Mutating an antibody Fv against a Bacillota SCP domain-containing protein

The target was an SCP domain-containing protein from Bacillota: MAELVNAERLAAGLQPLRLDPGLSRVARLKSRDFVTGGYFGHESPTYGSPFEMMKQFGFTYRMAGENIALGHRTPEQVHEAWMNSPGHRSNILNPDFDTIGVGYYEYGWTQMFIQSR

The starting Fv, numbered sequentially along each of VH and VL, was: VH: DVQLQESGPSLVKPSQTLSLTCSVTGDSISSDDWSWIRKFPGNRLEYMGYVLPTGFPFYNPSLKSRISITRDTSKNQYYLDLNSVTTEDTATYYCANFDLDYWGQGTLVTVSA VL: DIVLTQSPATLSVTPGNSVSLSCRASQSILAVLHWYQQKSHESPRLLIKAASTLESGIPSRFSGSGSGTDFTLSINSVETEDFGMYFCQQRRNRLSTFGGGTKLEIK

Modelled complex:
């Protein structure tokens, strides 16, 4: 998933995002939360907003974003869907982000983006 | 490698509180959610609830007034308290991680006068 | 509550033959269904997650299929070590539930 994002960014003349293992663990927890919680949305009954969740897990940032998807079976399918969605594509191609976390849980997909500097 | 082990009494009298400890090794309990499950005589499994790294719990609604799941990160342990037990609470109790790919060995708790 | 109905309750099989175990959900759970094996005096063992994803270390003779409400666990060429209880579990909502189990026994 992160490779697909970075291929897209390089083709657009942007710097690649750094894949952060810690942020990826948070992204996986987000996917698990909405899959096992029977909801689909950025606001978690458990963790709050994506911004609150990232702070709860020790991340600081100037800016942050989140893409989520449910039901896709492969990273390629979800990437195509996000690139065909202007709001989701805007996060993937945001020149101000420098870091990405990617997470999967049982057809739930999450990307978390931060500007750490 | 994650390992879990239940400990506590094997016999509890009706109306008392059943209290169990799960000791976790190979991972910090602050890094995930941790569950309690029980198996009744007759092989019926019941998901009792879990506790978040923050200490916030989720409880099975059928148990909500009687159950407490807590943790102690300094001991790397989490706990089950089940109040006002009856003979219907006789079961094998398991601790497990949220994903249920790591389970303790289970402990039989009998509720009997 | 999401009710999971497993059938049959008991399945007798000669080692070497193949079997299929059924789990039916009372409402759609997408594909958020797990399968567990439990042998006598052991803890449950996760076999299959997400209806069809084989857990690491589980023999390839096990497979899972289905989505929505109808799910199947298949064991190709049953071995003597496979006898025991099999449970399905849904994780689509916070109140996770288990099926009543299928006992796989030697014929």
């Amino acid at each position: 998933m992160a490779e697909l994002v970075n291929a897209e960014r390089l083709a657009a003349g942007l710097q690649p995002l750094r894949l952060d293992p810690g942020l990826s663990r948070v992204a996986r927890l987000k996917s698990r939360d909405f899959v096992t919680g029977g909801y689909f949305g950025h606001e978690s009954p458990t963790y709050g907003s994506p911004f609150e969740m990232m702070k709860q897990f020790g991340f600081t940032y100037r800016m942050a974003g989140e893409n989520i998807a449910l039901g896709h079976r492969t990273p390629e399918q979800v990437h195509e869907a996000w690139m065909n969605s202007p709001g989701h594509r805007s996060n993937i191609l945001n020149p101000d982000f420098d870091t990405i976390g990617v997470g999967y849980y049982e057809y739930g997909w999450t990307q978390m983006f931060i500007q750490s500097r | 490698d994650v390992q879990l082990q239940e400990s506590g009494p094997s016999l509890v009298k009706p109306s008392q509180t059943l209290s169990l400890t799960c000791s976790v090794t190979g991972d910090s309990i602050s890094s995930d959610d941790w569950s309690w499950i029980r198996k009744f005589p007759g092989n019926r499994l019941e998901y009792m609830g879990y506790v978040l790294p923050t200490g916030f719990p989720f409880y099975n609604p059928s148990l909500k007034s009687r159950i407490s799941i807590t943790r102690d990160t300094s001991k790397n342990q989490y706990y089950l308290d089940l109040n006002s037990v009856t003979t219907e609470d006789t079961a094998t109790y398991y601790c497990a991680n949220f994903d249920l790919d790591y389970w303790g060995q289970g402990t039989l708790v009998t509720v009997s006068a | 509550d999401i009710v999971l109905t497993q059938s049959p309750a008991t399945l007798s099989v000669t080692p070497g033959n193949s079997v299929s175990l059924s789990c039916r959900a009372s409402q759609s759970i997408l594909a958020v269904l797990h399968w567990y094996q439990q042998k006598s005096h052991e803890s449950p063992r996760l076999l299959i997650k997400a209806a069809s994803t084989l857990e690491s270390g589980i023999p390839s003779r096990f497979s899972g299929s289905g989505s929505g409400t109808d799910f199947t666990l298949s064991i190709n060429s049953v071995e003597t070590e496979d006898f025991g209880m099999y449970f399905c579990q849904q994780r689509r909502n916070r109140l996770s539930t288990f099926g009543g189990g299928t006992k796989l026994e030697i014929k």

Nothing here was measured; every structure and every effect on binding is a prediction.

The first step was VH D99Y + VL R92K, which conferred much weaker predicted binding than the starting baseline. VH D99, in CDR-H3, had formed salt bridges with target R28 and R32, while VL R92, in CDR-L3, had hydrogen-bonded to the target backbone at F34, V35 and G38. Tyrosine lacks aspartate's charge and lysine offers fewer hydrogen bonds than arginine, so either could have hurt, but the variant could not be placed reliably on the target.

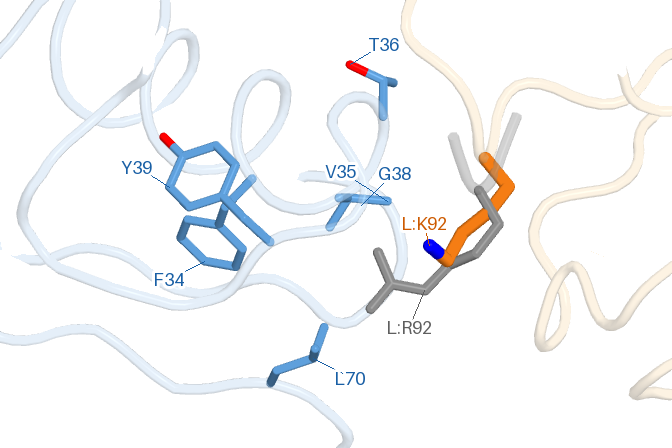
VL R92K, with the old side chain in gray, the new one in orange, and target F34, V35, T36 and G38 among the residues in blue. In every panel, a dashed line is a polar contact in that particular model; the text counts only contacts that most of the models share.

Next came VL S52D + VL T53I in CDR-L2, and the predicted change in binding was an increase. The old side chains had hardly engaged the target. VL D52 now made a salt bridge with target R73 and a hydrogen bond to target Y107, against which VL I53 also packed. Matching an arginine with an acid and a ring with a hydrophobic group plausibly outweighed some packing lost elsewhere. VH D99 also gained contact with target Y105. This became the baseline.

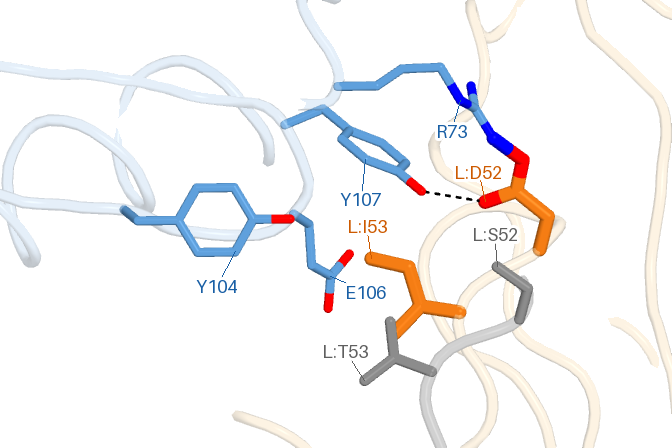
VL S52D + VL T53I beside target R73, Y104, E106 and Y107.

Introducing VH F98E + VL D52S gave a steep decline in predicted binding. VH F98, in CDR-H3, had rested against target R32 and T36, and the return to serine at VL 52 removed the acid paired with target R73. No dependable model of the complex emerged, so the new contacts were unknown.

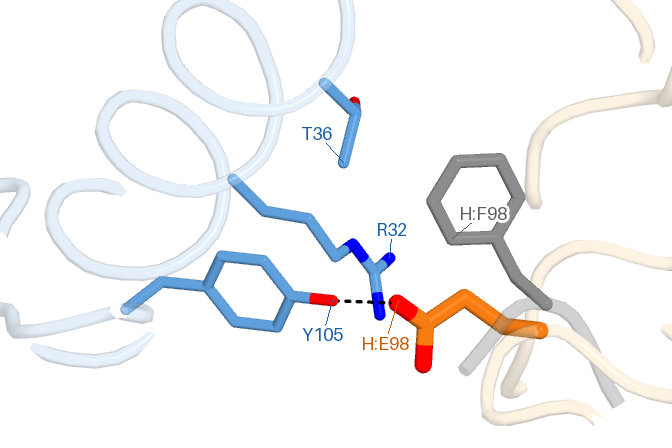
VH F98E beside target R32, T36 and Y105.

The VH F58Y + VL D52E variant was predicted to be a weaker binder than the baseline. VH Y58, in CDR-H2, added a hydrogen bond to target T46, and the longer VL E52 kept the bonds to target R73 and Y107. VH D99 stopped packing against target Y105, but the contacts offered little else to explain the decline.

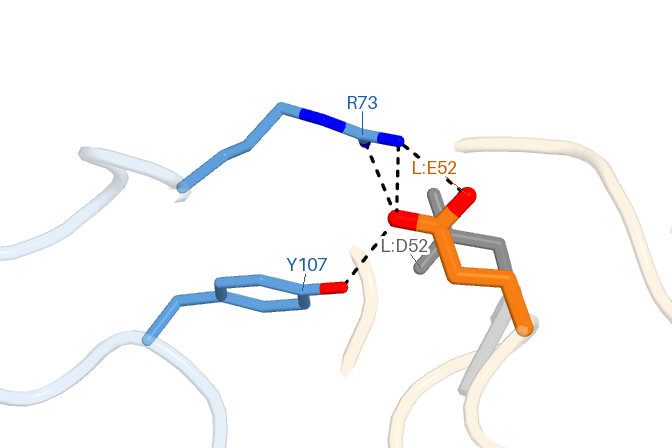
VL D52E with target R73 and Y107.

Judged against the baseline, VL A31H + VL H34N in CDR-L1 conferred improved predicted binding. Where alanine had made no lasting contact, VL H31 packed against target L70 and Y107 and hydrogen-bonded to the backbone of target E106. VL N34 gave up the old histidine's bond to that glutamate, but VL R91 now formed a salt bridge with it and also reached target T36 and Y105. The smaller asparagine may have made room for the arginine. Both mutations were carried forward.

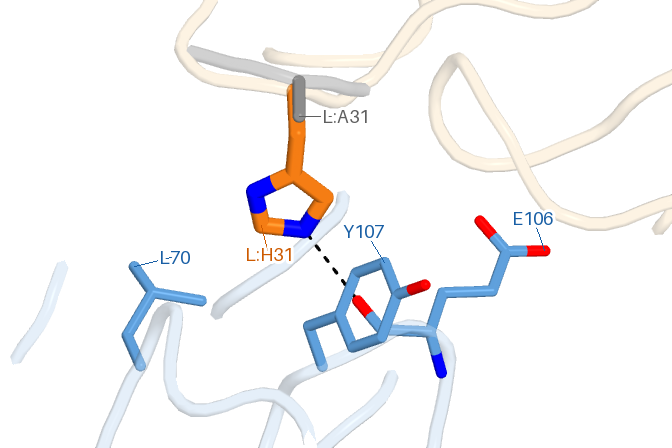
VL A31H near target L70, E106 and Y107.

For VH D33A + VL R91I, the computed change in binding was a large decrease. Alanine removed a CDR-H1 salt bridge to target R32. In CDR-L3, isoleucine packed against target T36 and Y105 but could not reproduce the arginine's hydrogen bond to Y105 or its salt bridge to E106. New packing by CDR-H2 apparently could not make up for the lost charge pairs.

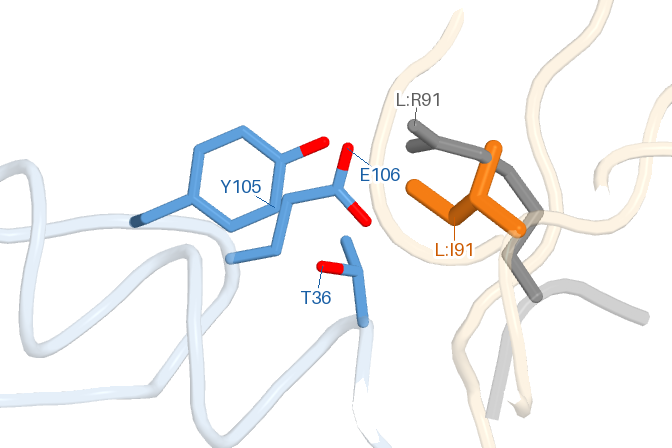
VL R91I with target T36, Y105 and E106.

Putting in VL L30I + VL K49Y brought a decline in predicted binding. Glancing contacts became real packing, with VL I30 against target L70 and the framework residue VL Y49 against target E106. However, VH D99 lost its salt bridge to target R32 and sat close to the like-charged E106. Removing the lysine may have left these acids less well balanced.

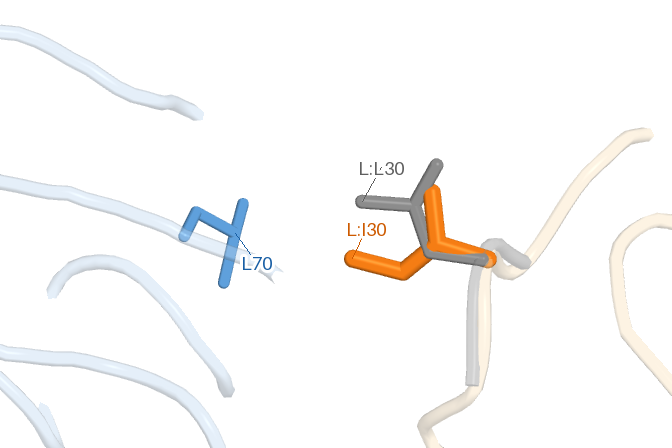
VL L30I next to target L70.

The VH P53I + VH F58I variant was modelled as a stronger binder than the baseline. In CDR-H2, proline had made no stable contact, whereas VH I53 settled against target Y47 and F57, aromatic rings well suited to a branched hydrophobic side chain. VH L52 gained packing on target T46, VH I58 stayed out of regular contact, and VL R94 lost a salt bridge to target D33. The new packing was a plausible cause, though neither mutation was tested alone. The pair joined the baseline.

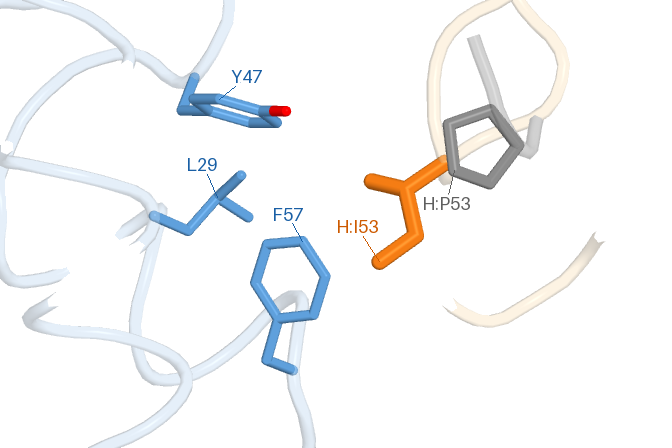
VH P53I beside target L29, Y47 and F57.

Against that baseline, VH D32W + VL V32M conferred greatly diminished predicted binding. The CDR-H1 tryptophan leaned on target R28 in place of the aspartate's salt bridge to target R32, and VH D99 lost its own bridge to that arginine. In CDR-L1, methionine kept valine's contact with target V35 and extended to L70. Extra bulk seemed a poor trade for charge pairing.

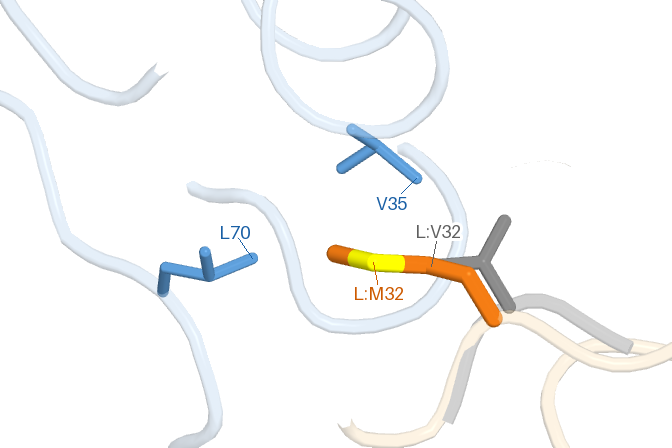
VL V32M with target V35 and L70.

With VL L30Y + VL I53E, the predicted change in binding was a decrease. VL Y30 lost even the leucine's faint contact with target L70. VL E53 still lay against target Y107 and added a hydrogen bond to Y104. Partly burying a charge may have cost more than that bond returned, though the contacts did not settle the matter.

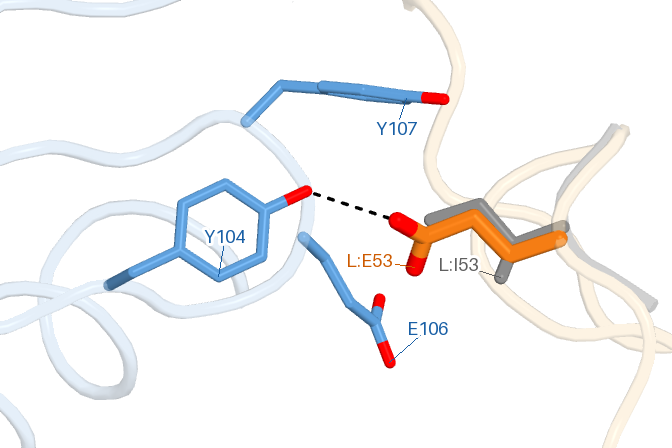
VL I53E near target Y104, E106 and Y107.

Introducing VL I53F + VL R91E produced a sharp fall in modelled binding. Phenylalanine only grazed target Y107, where isoleucine had packed. VL E91 kept contact with target T36 and Y105 but put a negative charge beside target E106, probably turning attraction into repulsion. VL K49 picked up a salt bridge to E106, while VH D99 lost its hold on Y105.

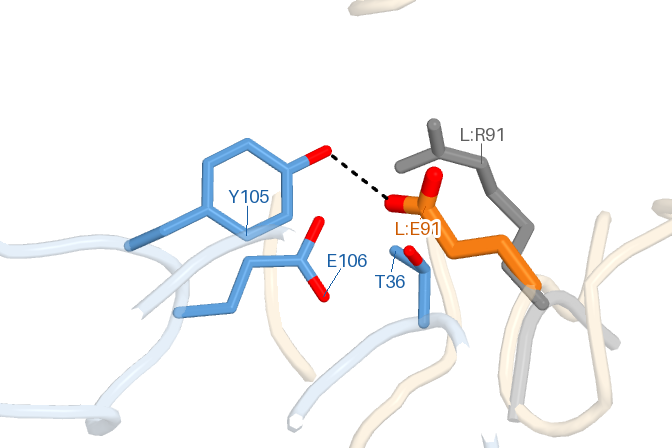
VL R91E beside target T36, Y105 and E106.

The VH F98E + VL D52S variant, tried again on the newer baseline, was predicted to be a far weaker binder. This time the contacts could be read. VH E98 still lay against target R32 but lost the ring's contact with T36 and formed no salt bridge. VL S52 let go of target R73 and only brushed Y107. Either loss could have contributed.

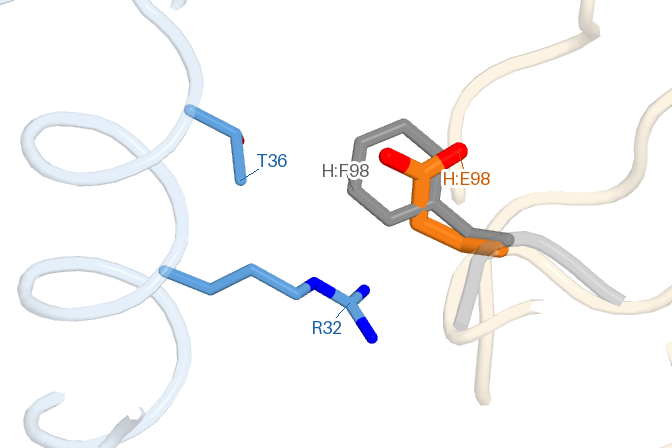
VH F98E with target R32 and T36.

Compared with the baseline, VL N93T + VL R94I in CDR-L3 conferred diminished predicted binding. VL 93 made only marginal contact before and after. VL R94 had made a backbone-to-backbone hydrogen bond with target T36 and also bonded to T46, while isoleucine merely packed against target G37. This stretch of the target appeared to reward hydrogen bonding over nonpolar contact.

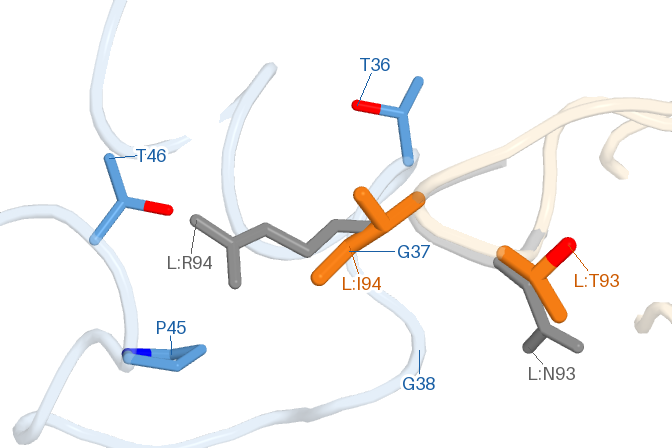
VL N93T + VL R94I near target T36, G37, G38 and T46.

For VL D52K + VL I53N, the expected change in binding was a decrease. Lysine reversed the charge that had paired with target R73 and found no steady partner. Asparagine exchanged packing on target Y107 for a hydrogen bond, and VL A50 also came off that ring. CDR-L2 probably suffered from losing its charge match, its hydrophobic contact or both.

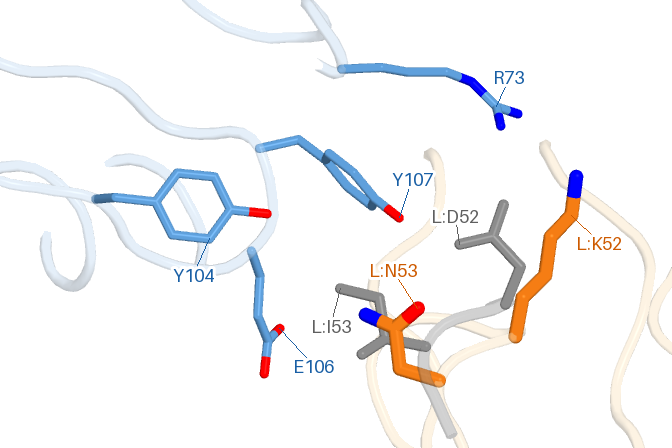
VL D52K + VL I53N beside target R73, Y104, E106 and Y107.

Bringing in VH T54Q + VL R94Y led to a decline in predicted binding. Where threonine had only skimmed the surface, VH Q54 in CDR-H2 bonded to the backbone of target T46 and packed against Y47. VL Y94, however, lost the arginine's hydrogen bonds to target T36 and T46, as isoleucine had, which may have outweighed those gains.

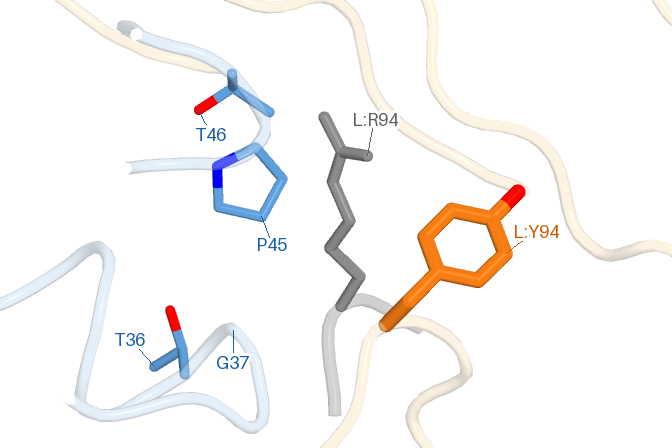
VL R94Y with target T36, G37, P45 and T46.

The best design overall carried VH P53I + VH F58I and VL A31H + VL H34N + VL S52D + VL T53I. It was predicted to bind far better than the start, with a confidently modelled interface.

Its sequence was: VH: DVQLQESGPSLVKPSQTLSLTCSVTGDSISSDDWSWIRKFPGNRLEYMGYVLITGFPIYNPSLKSRISITRDTSKNQYYLDLNSVTTEDTATYYCANFDLDYWGQGTLVTVSA VL: DIVLTQSPATLSVTPGNSVSLSCRASQSILHVLNWYQQKSHESPRLLIKAADILESGIPSRFSGSGSGTDFTLSINSVETEDFGMYFCQQRRNRLSTFGGGTKLEIK

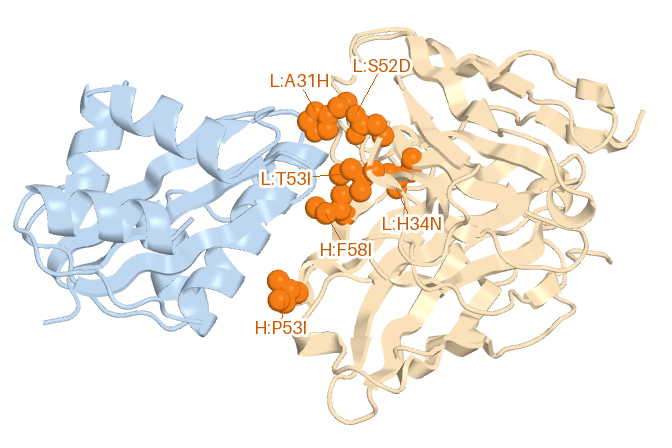
The whole final complex, with the target in pale blue, the binder in pale orange and the side chains that differ from the start as orange spheres.

Because mutations came in pairs, lessons about single positions remain inferences. Above all, the predictions favored matched charges: aspartates at VH 32, 33 and 99 around target R32, with the last also reaching R28; aspartate at VL 52 for target R73; and arginine at VL 91 for target E106, accompanied by asparagine at VL 34. They also favored arginines at VL 92 and 94, hydrogen-bonding to the target backbone between F34 and Y39 and to T46.

For packing, they favored phenylalanine at VH 98 against target R32 and T36, isoleucine at VH 53 against target Y47 and F57, and VL H31, A50 and I53 around target Y107, with VL V32 on target V35. Each predicted improvement included a barely used position gaining a suitable partner. The changes to avoid were trading salt bridges or hydrogen bonds for bulk, placing like charges near target E106 or R73, and making VH 98 or VL 53 polar.